The target is an ArsR family transcriptional regulator from Actinomycetes.

Target sequence: MVDVFRALDDETRRLILDGLAERDGQTLFEICTMLTTRHGVGSSRQAISQHLAVLEDAGLVASERRGRTKVHHFNREPLAAIARRWPLTEEKPP

Starting nanobody, numbered sequentially along the chain: QVQLVESGGGLVQAEGSLRLSCLVSGDTDFPNYMGWYRQAPGKQREFVARIFNSGITNYADSVRGRFTISKDNSKKTLYLQMGSLQPEDTAVYYCRLNTLYSYWGQGTQVTVSS

Co-folded model of the target and the binder:
């Protein structure tokens, strides 16, 4: 089981999230194509599928079936949790 | 502190049904999804089902169509309705609360006899 911090500690996984932030709901094929054409990442389909499984177990990606295909969504809730743990504006009582 | 308490396990004959429950107590820190995992003797713990706050659900291929995950936020309870049970479904079933961290229950035994 992989937590959010370990899931984010990989450049390819961060590039996947960047791509989903730009266009949500992508298939594995679309993600692989984006990584190759935009970032020069030539990882195999199997390797990218493994990255997506890590992201999904950490809760950063939510996948769903759409007909015969599987699409992937960026789930930002874990990022909100990080911000709540270390907020940008600390509250200090007088 | 967060506590997860599973219930509903037991012995059932093949093709039978069970409904597992997981009661969440304590203050949870930013829940992301809840899920069920299982571990058969001598095997690694494996994913069964998860449900995100958005309502999106995922299932392992081995259980899709037979199991249904759901939750009742007012009762702070996660459910797994298990139908068409087979001996291969025999395992300890664990509830998981995924936040920034993962919280696990102690597990409930499900045994499916042929």

All structures and binding outcomes described here are computed, and none has been measured.

The first design, N58L in CDR2, ranks lower than the starting nanobody, which remains the baseline. The asparagine hydrogen-bonds to the backbone of target S63, whereas leucine only packs against S63 and K70. Binder F30 and F52 gain some packing elsewhere, but the added nonpolar contact apparently does not make up for the lost bond to the target strand.

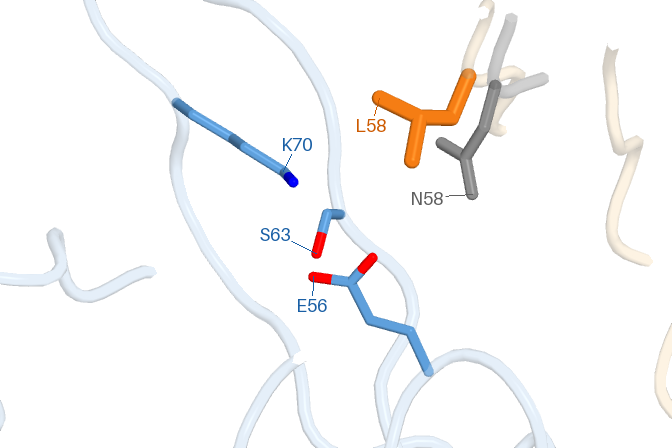
N58L near target E56, S63 and K70, with the old side chain in gray, the new one in orange and target residues in blue. In every panel, a dashed line is a polar contact in that particular model; the text goes by what most predictions agree on, which may be fewer bonds.

Y33L, in CDR1, is computed to be unfavorable and is dropped. The tyrosine donates a hydrogen bond to the backbone of target D57 and rests on G59, where the absence of a side chain lets a ring approach closely. Leucine is shorter, has no hydroxyl and only grazes this stretch, which probably accounts for the result.

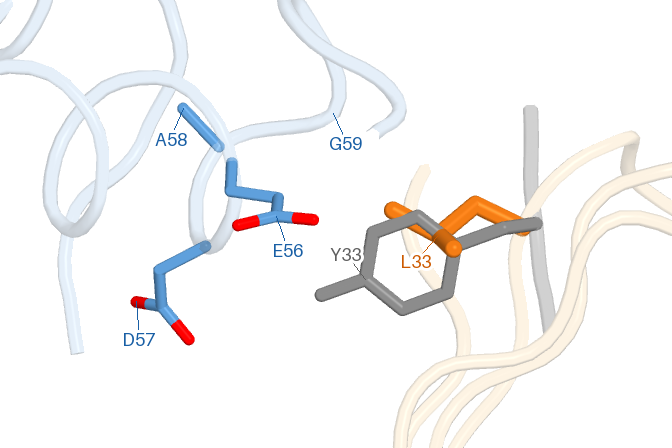
Y33L with target E56, D57, A58 and G59.

The neighboring substitution N32F is predicted to stabilize the complex. The asparagine hydrogen-bonds to target N75 and the G59 backbone, and packs on G59 and P78. Phenylalanine gives up those bonds and lies against V4, E77, P78 and A81, a largely nonpolar helical surface that plausibly suits a ring better than an amide. Binder N53 also gains a hydrogen bond to target E77, and binder L100 reaches V4. This design becomes the baseline.

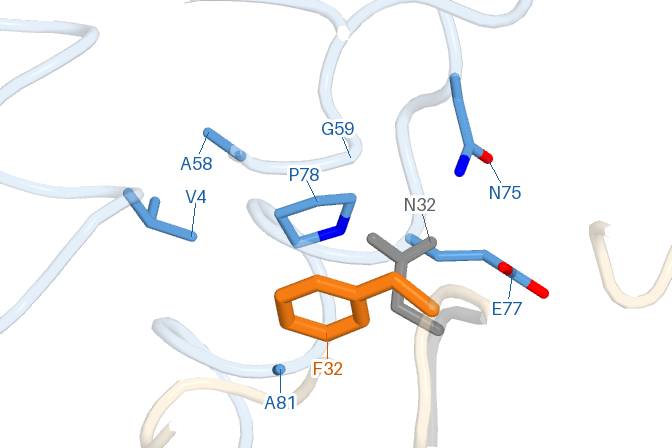
N32F among target V4, A58, G59, N75, E77, P78 and A81.

With N98V in CDR3, the modelled interaction gets stronger. Both side chains make only marginal contact around target D57 and A58. Binder R96 gains packing on target M1 but loses its hydrogen bond to the D57 backbone, and L100 no longer packs on V4. These contacts do not explain the gain. V98 joins F32 in the baseline.

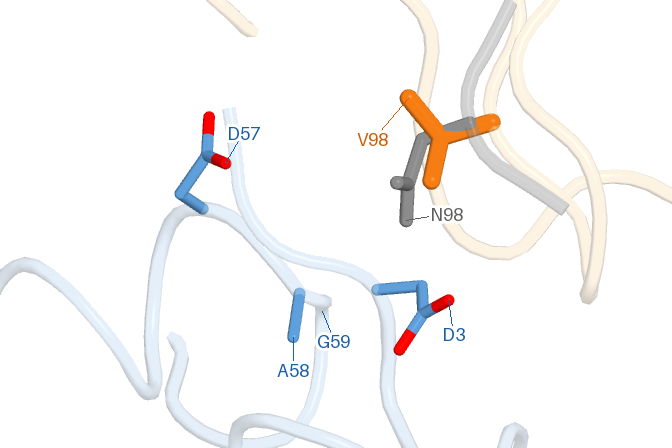
N98V with target D3, D57, A58 and G59.

F32N, which restores the original residue in the presence of V98, ranks far lower. The asparagine recovers its hydrogen bonds to target N75 and the G59 backbone but leaves E77 and A81. Binder F30 picks up packing on target A81 and R84, while F52 loses V61. Ring packing thus appears to be worth more than these polar bonds in both backgrounds, and F32 stays.

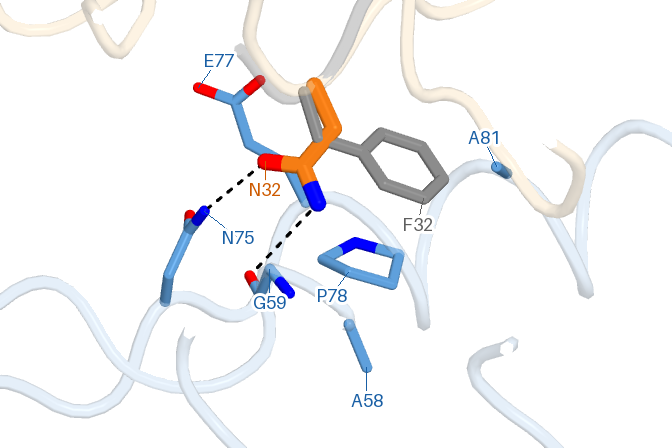
F32N with target A58, G59, N75, E77, P78 and A81.

In CDR3, L100S underperforms in silico and is not kept. The leucine sits against target F5, A81, I82 and R85, a hydrophobic patch bordered by an arginine. Serine retains only a faint contact with A81, and binder Y37 also loses its packing on target M1. A small polar side chain presumably leaves the patch uncovered.

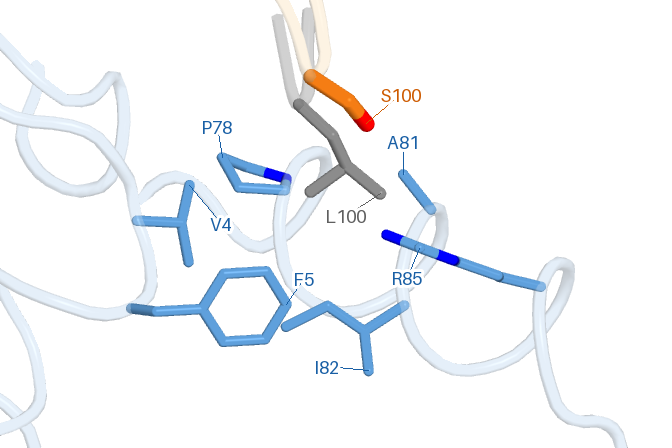
L100S beside target V4, F5, P78, A81, I82 and R85.

Y33G is predicted to destabilize the complex substantially. Removing the side chain eliminates the hydrogen bond to the target D57 backbone and the packing on D57 and G59. Binder R96 regains its own bond to that backbone, and F30 and L100 add packing, without rescuing the design. Together with Y33L, this suggests that the position needs the reach and hydroxyl of tyrosine, which is retained.

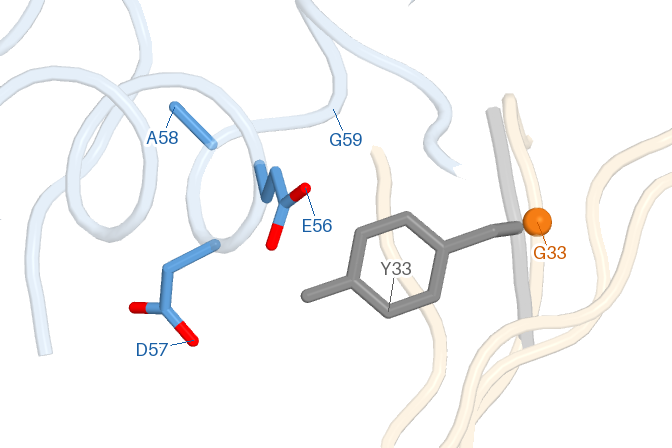
Y33G with target E56, D57, A58 and G59.

The CDR2 substitution T57S leaves the ranking essentially unchanged. The threonine lies at the fringe of the interface, brushing target S63 and E64, and serine brushes only S63. The methyl group that distinguishes them seems to contribute little, and the baseline keeps its threonine.

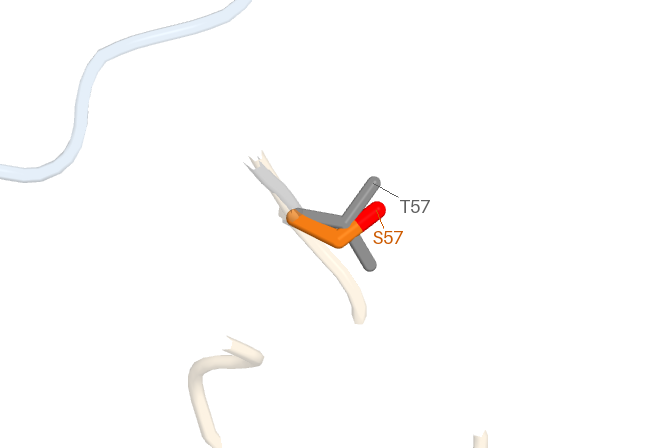
T57S, with no target residue near enough to be drawn.

Y101H, in CDR3, is computed to be about neutral and is not adopted. Although the tyrosine hydrogen-bonds to target R85 in the starting model, it makes only glancing contact with R85 in the baseline. Histidine has no persistent partner on the target, so there appears to be little to lose.

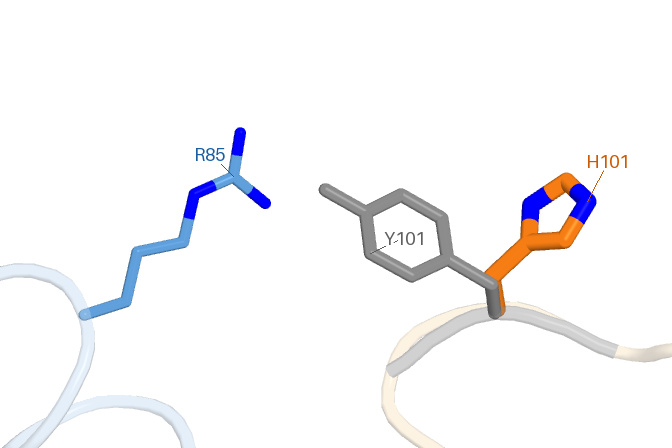
Y101H and target R85.

The modelled interaction gets much weaker with F52T in CDR2. The phenylalanine packs on target V61 and A62, nonpolar residues of a strand, whereas threonine scarcely reaches A62. Nearby, binder I56 loses its packing on target E64, and binder N58 loses its bond to the S63 backbone. The ring may therefore help seat the whole loop against the strand, and it stays in the baseline.

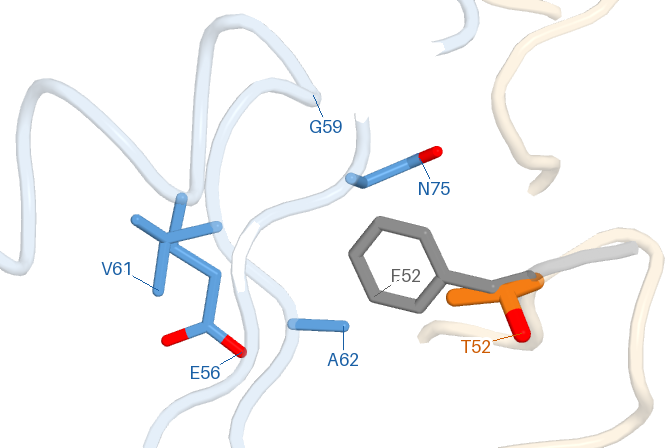
F52T with target E56, G59, V61, A62 and N75.

F52I also ranks far below the baseline and is discarded. Isoleucine keeps the packing on target A62 but not on V61. Binder I56 comes away from A62, and binder N58 loses its hydrogen bonds to target E56 and the S63 backbone. Hydrophobicity alone is evidently insufficient: both replacements are smaller and beta-branched, and neither seems able to stand in for the broad, flat ring.

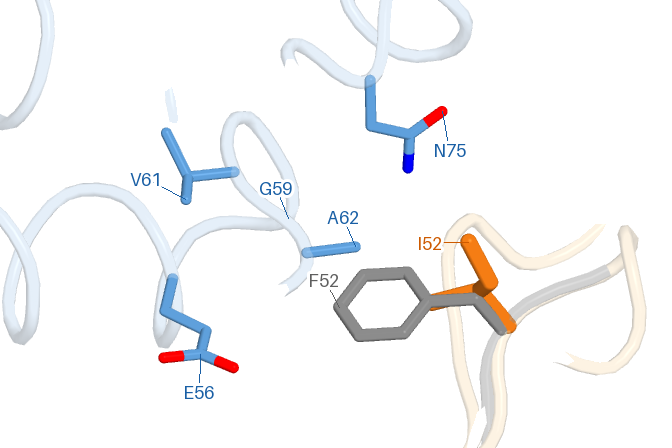
F52I with target E56, G59, V61, A62 and N75.

Further along CDR2, I56P is computed to be strongly unfavorable. The isoleucine packs on target A62, E64 and H73, while proline merely skims A62 through E64, and binder Y37 loses contact with target M1. Proline has less reach and also constrains the backbone, either of which could loosen the fit against the strands. The baseline keeps I56.

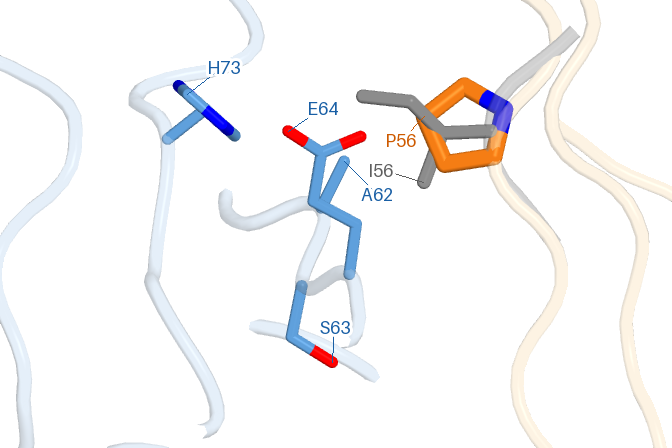
I56P with target A62, S63, E64 and H73.

Y101D performs about as well as the baseline in silico. The aspartate replaces a marginal contact with a salt bridge to target R85, and binder L100 adds packing on V4. A charge pair at the edge of an interface may gain little over the interactions both groups already make with water. The substitution is not carried forward.

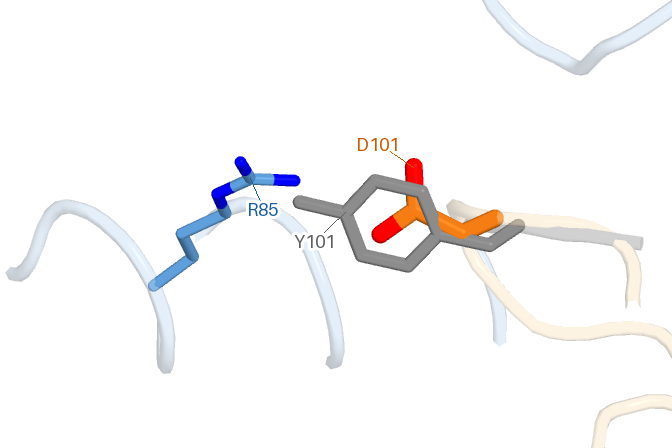
Y101D and target R85.

One position earlier, L100D is predicted to destabilize the complex severely. All of the leucine's packing on target F5, A81, I82 and R85 disappears, and the aspartate forms no lasting contact, even with the arginine. Binder S102 gains packing on target M1, but Y37 loses it, and binder N58 loses its bonds to target E56 and the S63 backbone. A charge probably suits this hydrophobic patch even less than serine does, and L100 remains.

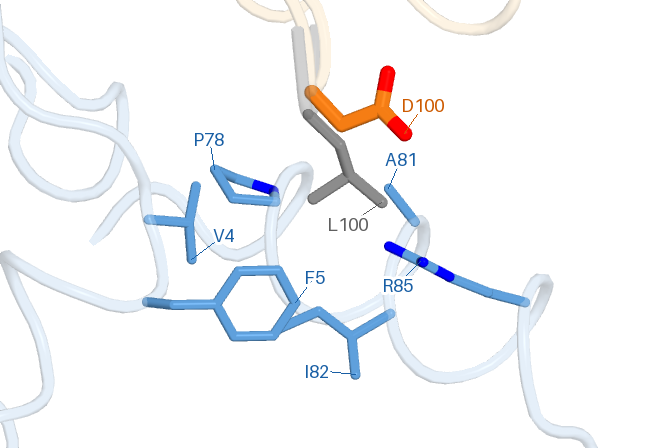
L100D beside target V4, F5, P78, A81, I82 and R85.

Y101A makes no appreciable difference to the ranking, and the baseline stands. Alanine gives up the slight contact with target R85 and forms no stable replacement. With histidine, aspartate and alanine all comparable to tyrosine, this side chain appears to be dispensable.

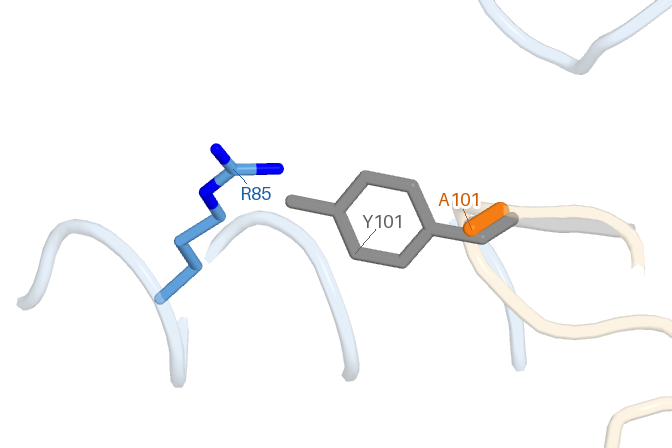
Y101A and target R85.

I56F underperforms the baseline in silico and is set aside. Phenylalanine still packs on target E64 and H73 but loses the isoleucine's contact with A62. The larger ring apparently cannot settle against the small alanine as the compact, branched side chain does.

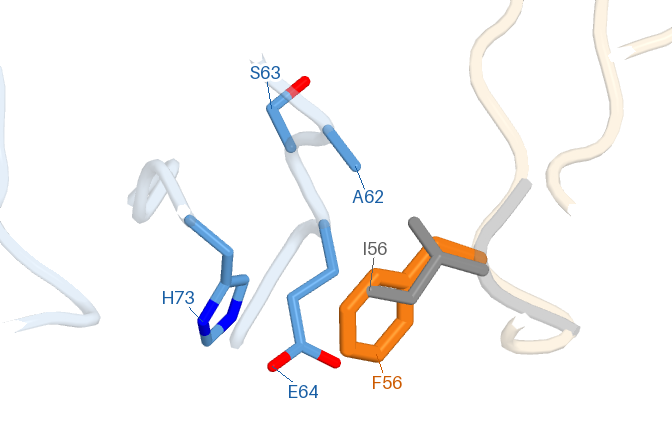
I56F with target A62, S63, E64 and H73.

With I56K, the modelled interaction becomes far weaker. Lysine likewise packs on target E64 and H73 and misses A62, and it forms no salt bridge with the glutamate. Every replacement at this position loses the close fit to A62, which suggests that this contact matters, and lysine may pay a further cost for bringing a charge to the site. Isoleucine is kept.

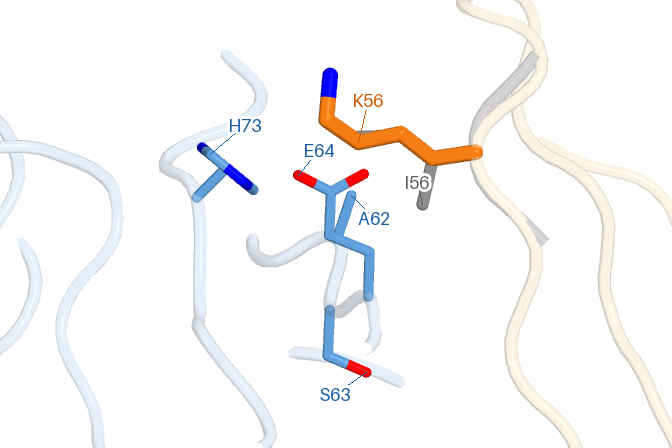
I56K with target A62, S63, E64 and H73.

T57Y ranks higher and becomes the baseline. Like the threonine, the tyrosine only brushes target S63 and E64. The new contacts arise in CDR1, where binder F30 now packs on target E77, A80 and A81. A small adjustment of the overall pose could be responsible, but the contacts at the substituted position offer no explanation.

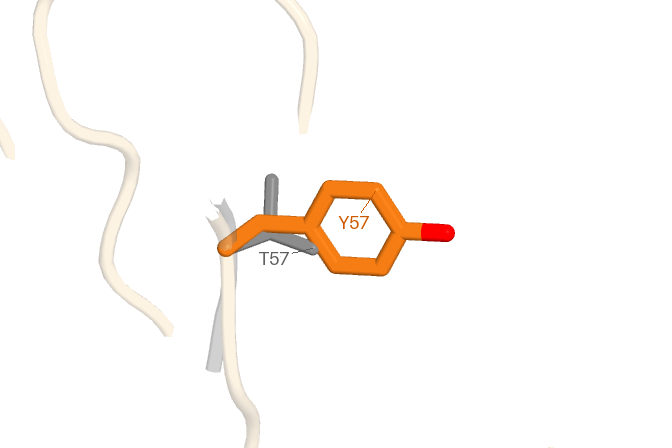
T57Y, with no target residue near enough to be drawn.

F32L is computed to be unfavorable and is dropped. The phenylalanine packs on target V4, E77, P78 and A81, whereas leucine holds no consistent contact, and binder F30 also loses E77, A80 and A81. New hydrogen bonds, from binder Y33 to the target E56 backbone, Y37 to D57 and N53 to N75, do not compensate. As with asparagine, a smaller side chain seems unable to span this helical surface.

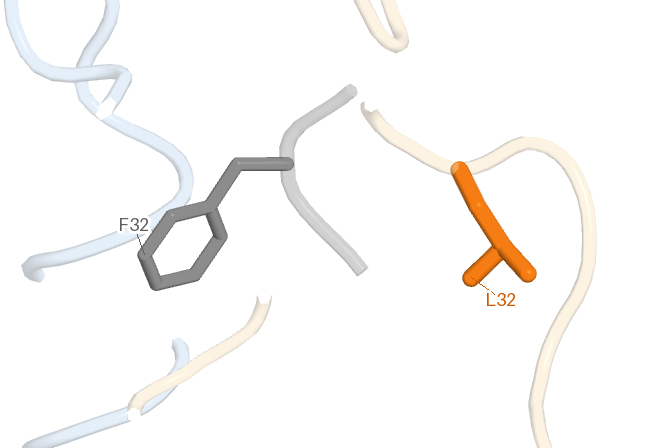
F32L with the old binder superimposed on the new pose and no target residue near enough to be drawn.

The best design overall carries N32F, T57Y and N98V. It ranks far higher than the starting nanobody, and its interface is predicted with confidence.

Final sequence: QVQLVESGGGLVQAEGSLRLSCLVSGDTDFPFYMGWYRQAPGKQREFVARIFNSGIYNYADSVRGRFTISKDNSKKTLYLQMGSLQPEDTAVYYCRLVTLYSYWGQGTQVTVSS

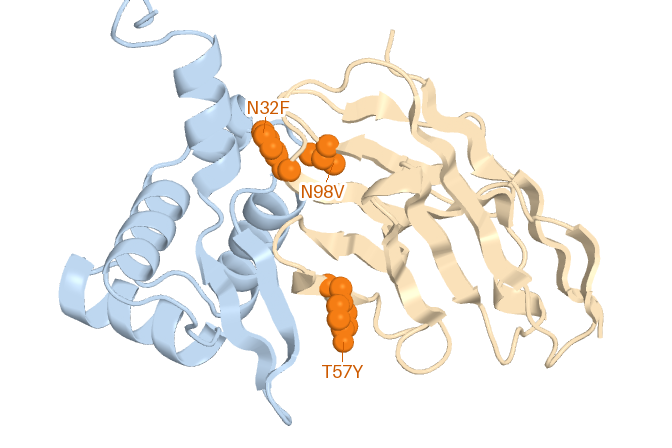
The final complex, with the target in pale blue, the binder in pale orange and side chains that differ from the start as orange spheres.

Against this target, the predictions favor well-fitted nonpolar side chains supported by hydrogen bonds to the target backbone. The helical face wants an aromatic ring at binder position 32, covering target V4, E77, P78 and A81, and a hydrophobic residue such as leucine at 100, against A81, I82 and R85. The strands want phenylalanine at binder position 52, on V61 and A62, and isoleucine at 56, on A62, E64 and H73. Binder Y33 and N58 are favored for their bonds to the backbones of target D57 and S63. Binder R50 and R96 form salt bridges with target E56 and D57 in the final model, although neither is tested by substitution. Binder Y57 and V98 are favored for reasons the contacts leave unclear, and position 101 tolerates varied chemistry, with no predicted gain from a salt bridge. The computed outcomes argue against smaller side chains at binder positions 32, 33 and 52, polar or charged ones at 100, proline, extra bulk or a positive charge at 56, and trading the hydrogen bond at 58 for nonpolar contact.